Substitutions in a nanobody against a YCII-related domain-containing protein

The target is a YCII-related domain-containing protein from Actinomycetes.

Target sequence, possibly a single domain: MAHHVVLYRYTDDVTARDDARADHRSYLSTLLDSGELLVSGPTNGSDGVGAMLIVNAESADRVAELLDVDPFATRGVIAERTILEYTVVFGSVG

Starting nanobody, numbered sequentially rather than by an antibody scheme: ELQLVESGGGLVQAGGSLTVSCAASGFTIRYYDMGWSRQAPGKERELVAGINFIGTTYYADTVKGRFTISRDNAKNTLYLQMNSLKPEDTAMYYCARAAGEFPYPGTSLYWGQGTQVTVSG

Modelled complex:
């Protein structure tokens, strides 16, 4: 089991993202309840709106498997996804 | 069809209190961020309070400490409790469903017809 940081950059299709958001939030709530999702929140940077998640899983492949079924993924609102294994050095997560 | 229907506005004396409410239909507010905006004559619409889907609240400095936003997901209803009202709080108050996510500004999609709050005194 290891922490993974996931970074999303969304597509420009705001309507599609808005239409999927309630189902996305419902799905992430199930991952939060299972302990697989530790942190999730929106980001706003120079290249637009995205998100950062911290997922606890055995591997990056497992993280991808969990996130591939997210309504944001299945409805094509994610333009780019980055999955990084993450080690806490200072502070804590979860 | 999606509807937000505000109610509970009225005339109130300065220093008084008033609660406005917003009944949502056509969707369930549970997984949406919701807010209250107001617009006085000749002024731009101002977001005064927001609440995200997990209950975190956000307030404009002009109302902080006096206004309280809350949600009742079971009744599909949003509330704004307004205390210590001042004449400058006089405005049309609109319930809003955020298209995006608080706290990022500039996102709004649906709002109702509004309910008038007039503070005399």

All structures and effects on binding described here come from computation, not measurement.

1. The first variant carries Y31->Q, A99->K, G100->D and Y104->S. In the starting binder, Y31 of CDR1 lies against target helix residues A22, R25 and S26, with a backbone hydrogen bond to R25. In CDR3, the A99 backbone bonds to target R21, while G100 and Y104 only graze the target. The variant is expected to be a much weaker binder. It has no reliable pose, and no single substitution can be blamed.

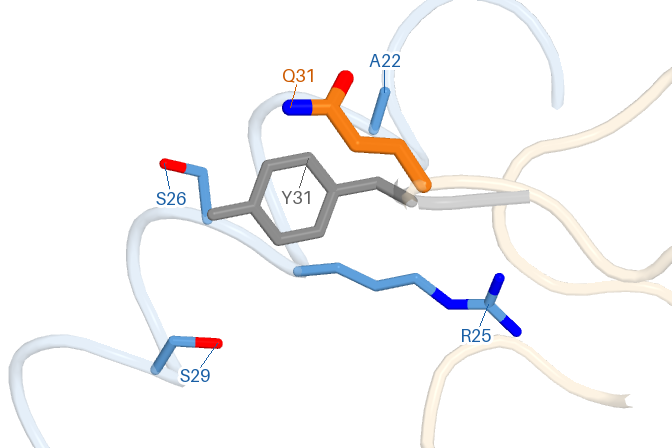
Y31->Q overlaid on the earlier pose, with the old side chain gray, the new one orange and target A22, R25, S26 and S29 blue. In every panel, a dashed line is a polar contact in that particular model; the text follows the consensus of the predictions, so the two can differ.

2. F53->L replaces a CDR2 ring that rests on target R25. This variant greatly underperforms the starting design in silico. It cannot be placed with confidence, which suggests that a flat ring supports the arginine better than a branched side chain does.

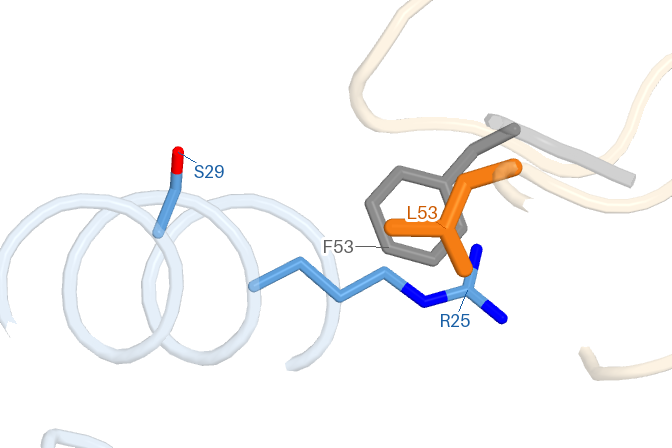
F53->L beside target R25 and S29.

3. I29->V, A98->L, E101->F and Y104->A are combined. Of the old residues, only E101 makes substantial contact, lying against target R21 and forming a salt bridge with R25. The set is expected to hurt severely. No dependable pose emerges; losing an acid beside two arginines is one possible cause.

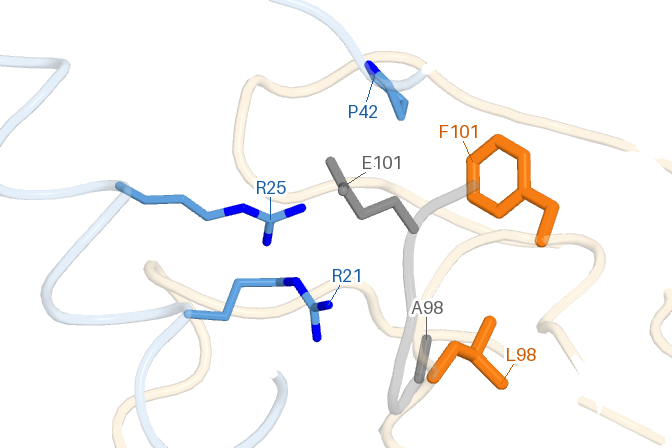
E101->F and A98->L overlaid on the earlier pose, with target R21, R25 and P42.

4. E101->D shortens the acid that meets target R21 and R25, and L109->A trims a residue with no stable contact. Predicted binding is essentially unchanged, so the starting design remains the current lead. Binder D101 only brushes target R21 and P42, suggesting that this position's salt bridge to R25 is dispensable here.

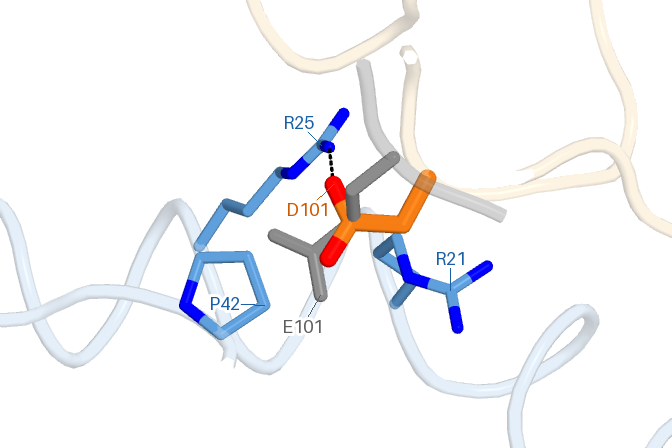
E101->D near target R21, R25 and P42.

5. This variant carries Y32->F, A99->R, S108->E and L109->F. Binder Y32 contacts target A22, the A99 backbone bonds to target R21, and the other two have no lasting contact. It is expected to be a stronger binder and becomes the current lead, with all four substitutions retained. F32 meets target R21 and A22, while R99 reaches target V14 and hydrogen-bonds to T15. Binder E101 trades its packing on R21 and salt bridge with R25 for target Y10 and R17, and the G100 backbone bonds to target R21. This CDR3 rearrangement may underlie the gain, although no substitution is isolated.

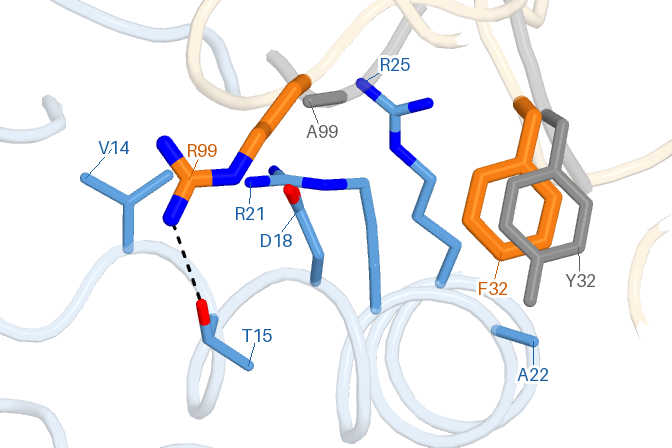
Y32->F and A99->R with target V14, T15, R21 and A22.

6. R99->N replaces the arginine that reaches target V14 and T15. The substitution is expected to hurt. N99 sits against target D18 and bonds to R21 through its backbone, while binder E101 leaves target Y10 and returns to R25. The long arginine therefore seems to hold CDR3 in its newer arrangement.

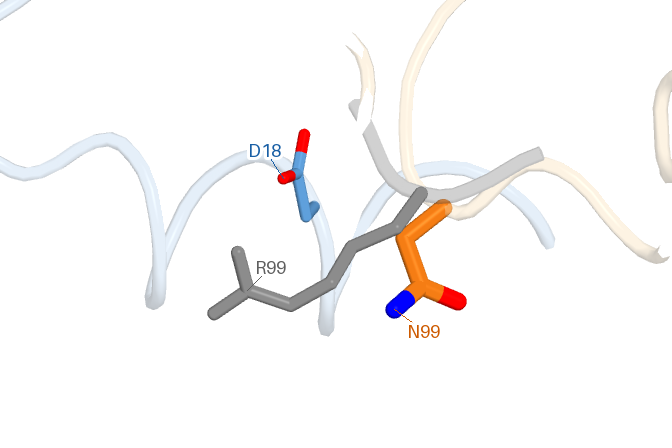
R99->N near target D18, with the old binder overlaid on the new pose.

7. Y104->F removes the hydroxyl from a ring that now covers target strand residues P42, T43 and N44 and hydrogen-bonds to the P42 backbone. The variant outperforms the current lead in silico and replaces it. F104 keeps the packing without that bond, and the backbone bond from binder G100 to target R21 also disappears. The ring appears to be what matters; the hydroxyl may not repay the cost of shedding its water.

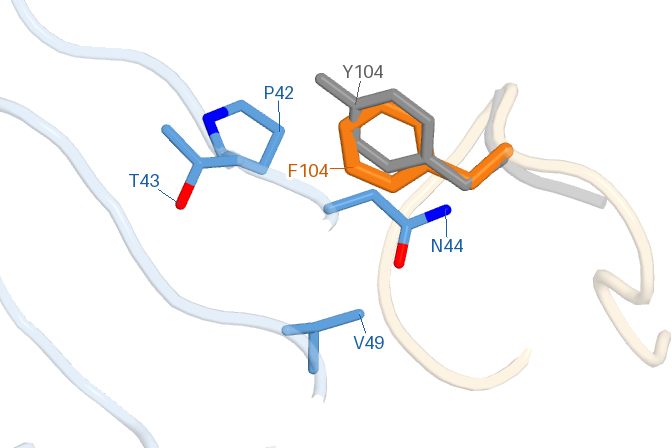
Y104->F with target P42, T43, N44 and V49.

8. F32->E puts an acid in place of the ring against target R21 and A22. The result is expected to be a much weaker binder. E32 scarcely reaches the target, binder R99 moves from target V14 to a salt bridge with D18, and binder E101 exchanges target Y10 for V49. A carboxylate probably cannot replace nonpolar packing on this helix, and the disturbance seems to spread to CDR3.

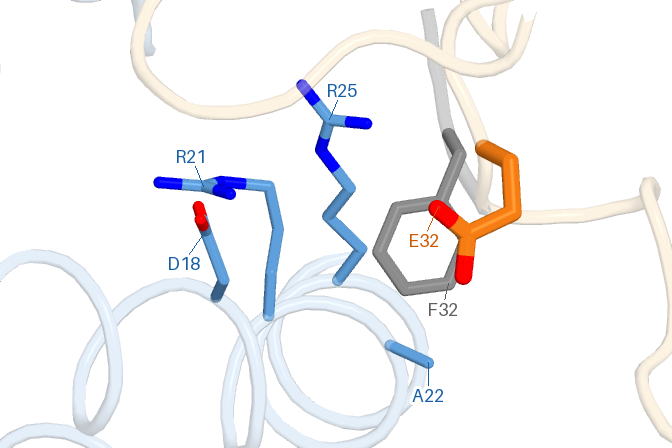
F32->E with target D18, R21, A22 and R25.

9. T107->S removes a methyl group from a CDR3 residue with no persistent target contact. The variant underperforms in silico. S107 likewise makes none, and binder E101 adds contact with target V49. These contacts do not explain the loss.

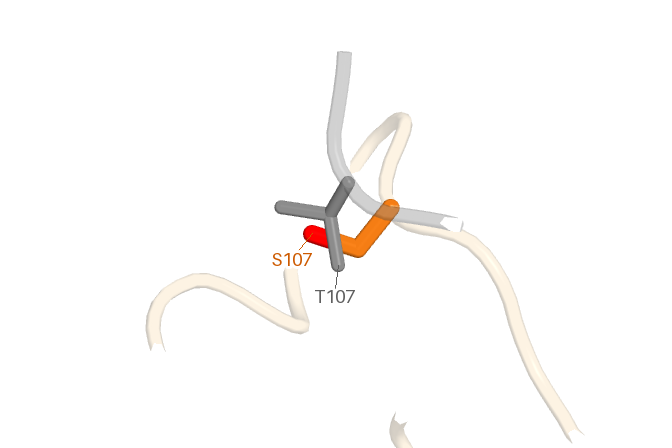
T107->S, with no target residue close enough to draw.

10. G100->E adds an acidic side chain where the binder backbone hydrogen-bonds to target D18. It is expected to hurt. E100 contacts target V14 and forms salt bridges with R17 and R21, and binder R97 pairs with target D18. However, binder E101 gives up target Y10 and R17 for R25. The adjacent acids may compete for one site, so that the new salt bridges displace a better arrangement.

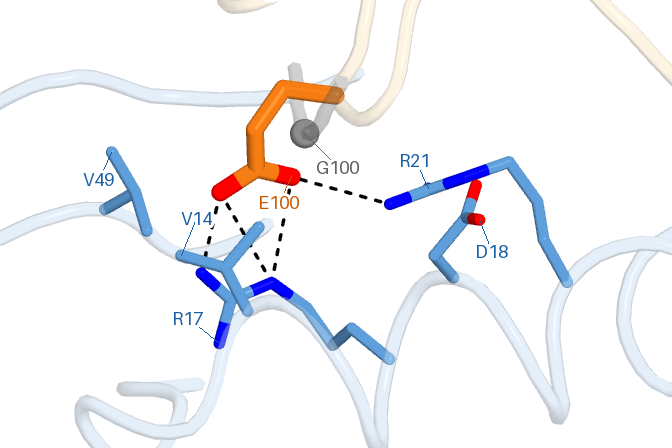
G100->E with target V14, R17, D18 and R21.

11. Y31->F, D33->L, R99->F and F104->I are made together. Y31 lies on the target helix, D33 forms a salt bridge with target R25, R99 meets target V14 and T15, and F104 covers the strand. The variant is expected to be a weaker binder. It adopts a different pose, with F31 on target D61, A64 and E65, F99 on target T82 and L84, and neither L33 nor I104 engaged. Removing several anchors at once probably costs it the original site.

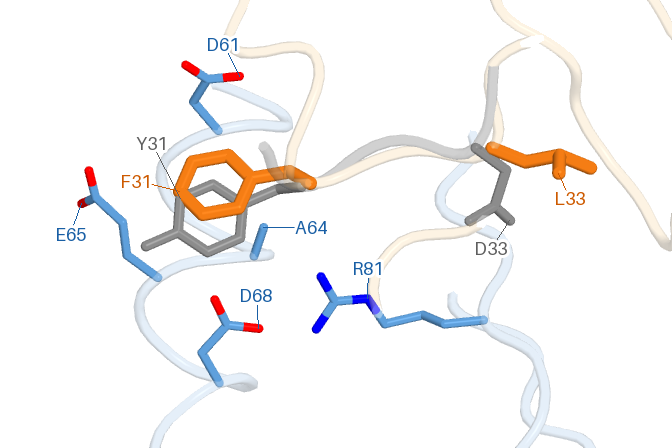
Y31->F and D33->L with target D61, A64, E65 and R81, the old binder overlaid on the new pose.

12. R97->Y, G100->R, F102->L and P105->E all alter CDR3. The G100 backbone bonds to target D18, while R97, F102 and P105 skim target D18, P42 and N44, respectively. In silico, the variant underperforms by a wide margin. The pose shifts: R100 pairs with target D18, and E105 pairs with target R17 and R21 but also approaches the negative D18. Binder R99 loses target V14 and T15, and Y97 and L102 make no stable contact. Repulsion and the displacement of R99 may outweigh the new salt bridges.

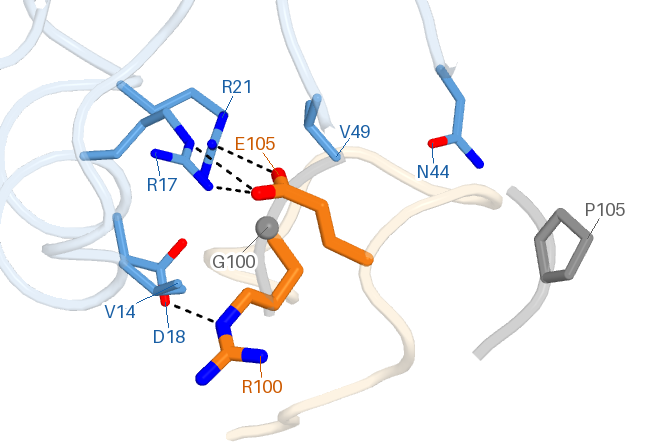
G100->R and P105->E with target V14, R17, D18, R21 and V49.

13. Y31->L changes the residue lying across target A22, R25 and S26, and G100->N changes the glycine bonded to target D18. The pair is expected to help, and this variant becomes the current lead. L31 retains contact with target A22 and the backbone bond to R25, while N100 rests on target V14. Binder R97 gains a salt bridge with target D18, and binder E101 adds target V49. A neutral residue at 100 may add packing without competing with E101, but the effects of the two substitutions cannot be separated.

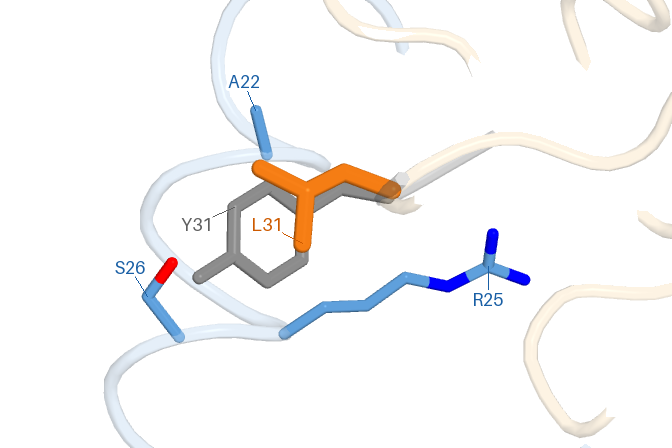
Y31->L with target A22, R25 and S26.

14. This variant combines F32->Y, A98->K, R99->Y and E101->D. F32 contacts target A22, A98 grazes target D18, and R99 holds target V14 and T15. E101 now nestles among target Y10, R17, P42 and V49, with salt bridges to R17 and R21. A much weaker binder is expected. No reliable pose is found. Loss of R99 plausibly contributes, as in variant 6, and aspartate, though tolerated in variant 4, may be too short for the site E101 now occupies.

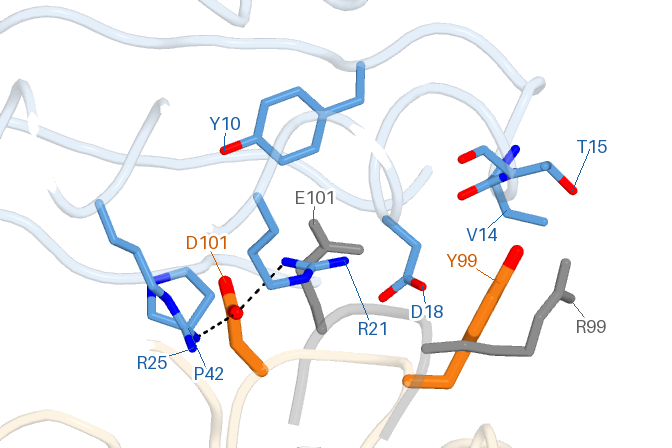
E101->D and R99->Y with target Y10, V14, T15, R21 and P42.

15. F104->T puts a small polar residue in place of the ring on target P42, T43 and N44. The substitution is expected to hurt greatly. T104 reaches only P42, supporting the inference that this strand needs a broad side chain to cover it.

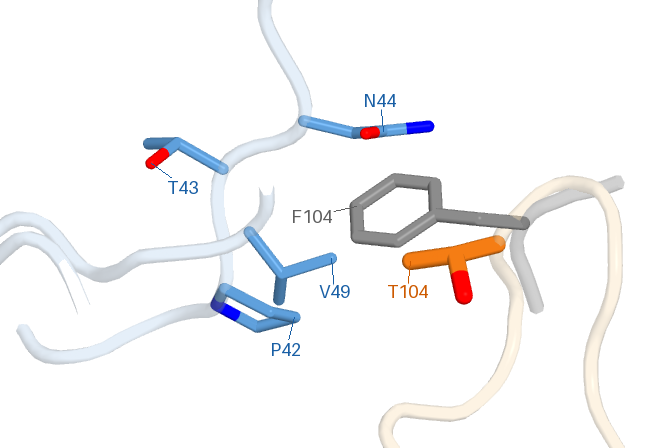
F104->T with target P42, T43, N44 and V49.

16. F53->Y adds a hydroxyl to the ring against target R25. The variant underperforms the current lead in silico. Y53 still rests on R25, so the contacts leave the difference unexplained.

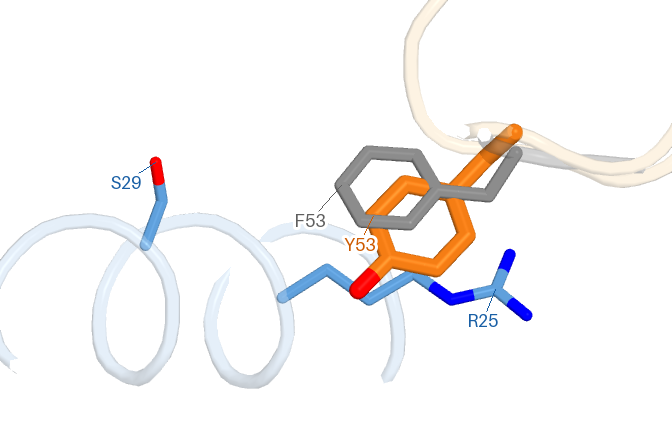
F53->Y beside target R25 and S29.

17. L31->I, F32->V, N100->T and E108->L are introduced together. L31 and F32 share target A22, N100 contacts target V14, and E108 just brushes that valine. This is expected to be a far weaker binder. Its placement is uncertain. Three beta-branched residues may strain the loops, and the ring at 32 is lost, but the causes cannot be told apart.

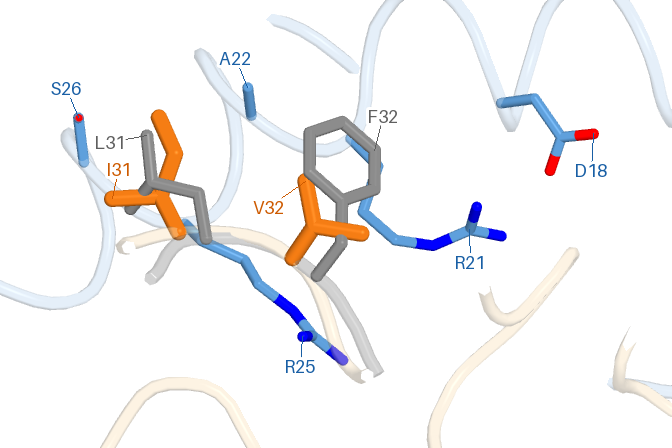
L31->I and F32->V with target R21, A22, R25 and S26.

18. D33->W and E101->R replace two acids, the first paired with target R25 and the second with target R17 and R21. Together they are expected to hurt severely. No credible pose remains, probably because both acids are lost and a positive charge is directed at the target's arginines.

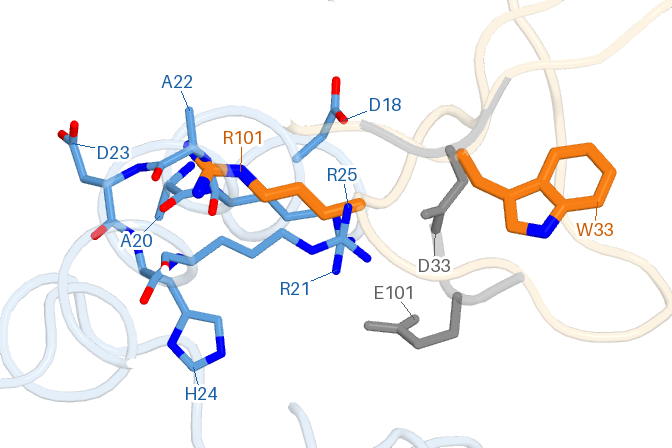
E101->R and D33->W overlaid on the earlier pose, with target D18, R21, A22 and R25.

19. R99->E reverses the charge of the residue at target V14 and T15, and F104->Y restores the hydroxyl to the ring on target P42, T43 and N44. The variant greatly underperforms in silico. E99 only skims target D18 and R21, and Y104 loses stable contact. Binder R97, N100 and E101 release target D18, V14 and Y10, respectively, although binder L31 gains packing on the helix. Both substitutions probably contribute, given variants 6 and 7, and target D18 may repel the new acid.

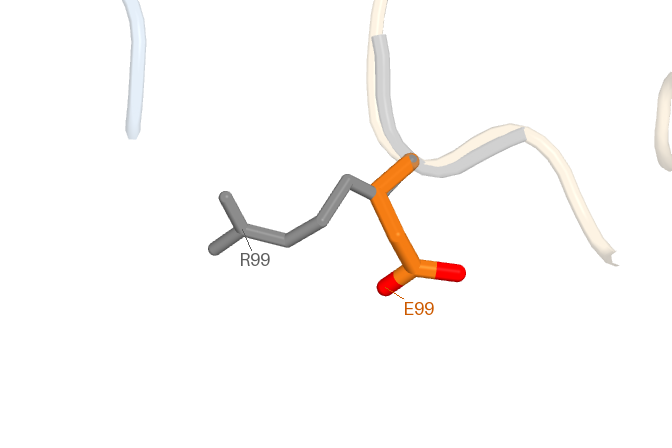
R99->E, with the old binder overlaid on the new pose and no target residue close enough to draw.

The best design overall is variant 13, which carries Y31->L, Y32->F, A99->R, G100->N, Y104->F, S108->E and L109->F. It is expected to be a much stronger binder than the starting nanobody, and its interface is predicted with confidence.

Final sequence: ELQLVESGGGLVQAGGSLTVSCAASGFTIRLFDMGWSRQAPGKERELVAGINFIGTTYYADTVKGRFTISRDNAKNTLYLQMNSLKPEDTAMYYCARARNEFPFPGTEFYWGQGTQVTVSG

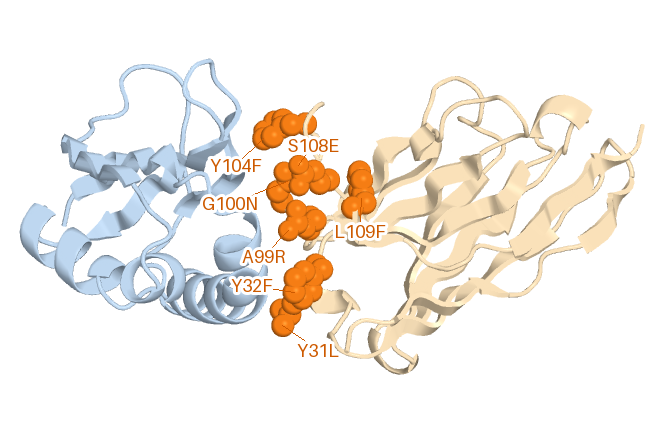
The final complex, with the target pale blue, the binder pale orange and side chains that differ from the start as orange spheres.

The predictions favor a binder that spans the target's helical face and the nearby strand. Single substitutions give the clearest support to four binder positions: a long arginine at 99 to reach target V14 and T15, and phenylalanines at 32 on target A22, at 53 on target R25 and at 104 across target P42, T43 and N44.

Support for the rest comes from modelled contacts and combined substitutions. These favor acids facing the target's arginines, with binder D33 at R25 and binder E101 at R17 and R21, while binder R97 pairs with target D18. Leucine suffices at binder position 31, and a neutral asparagine fits at 100.

The predictions disfavor acids at binder positions 32 and 100, and probably 99, as well as smaller side chains or ring hydroxyls at 53 and 104. They also prefer threonine to serine at 107, despite its lack of stable contact. Extra salt bridges appear to be a poor trade when they draw binder R99 away from target V14 and T15, or binder E101 away from target Y10 and R17.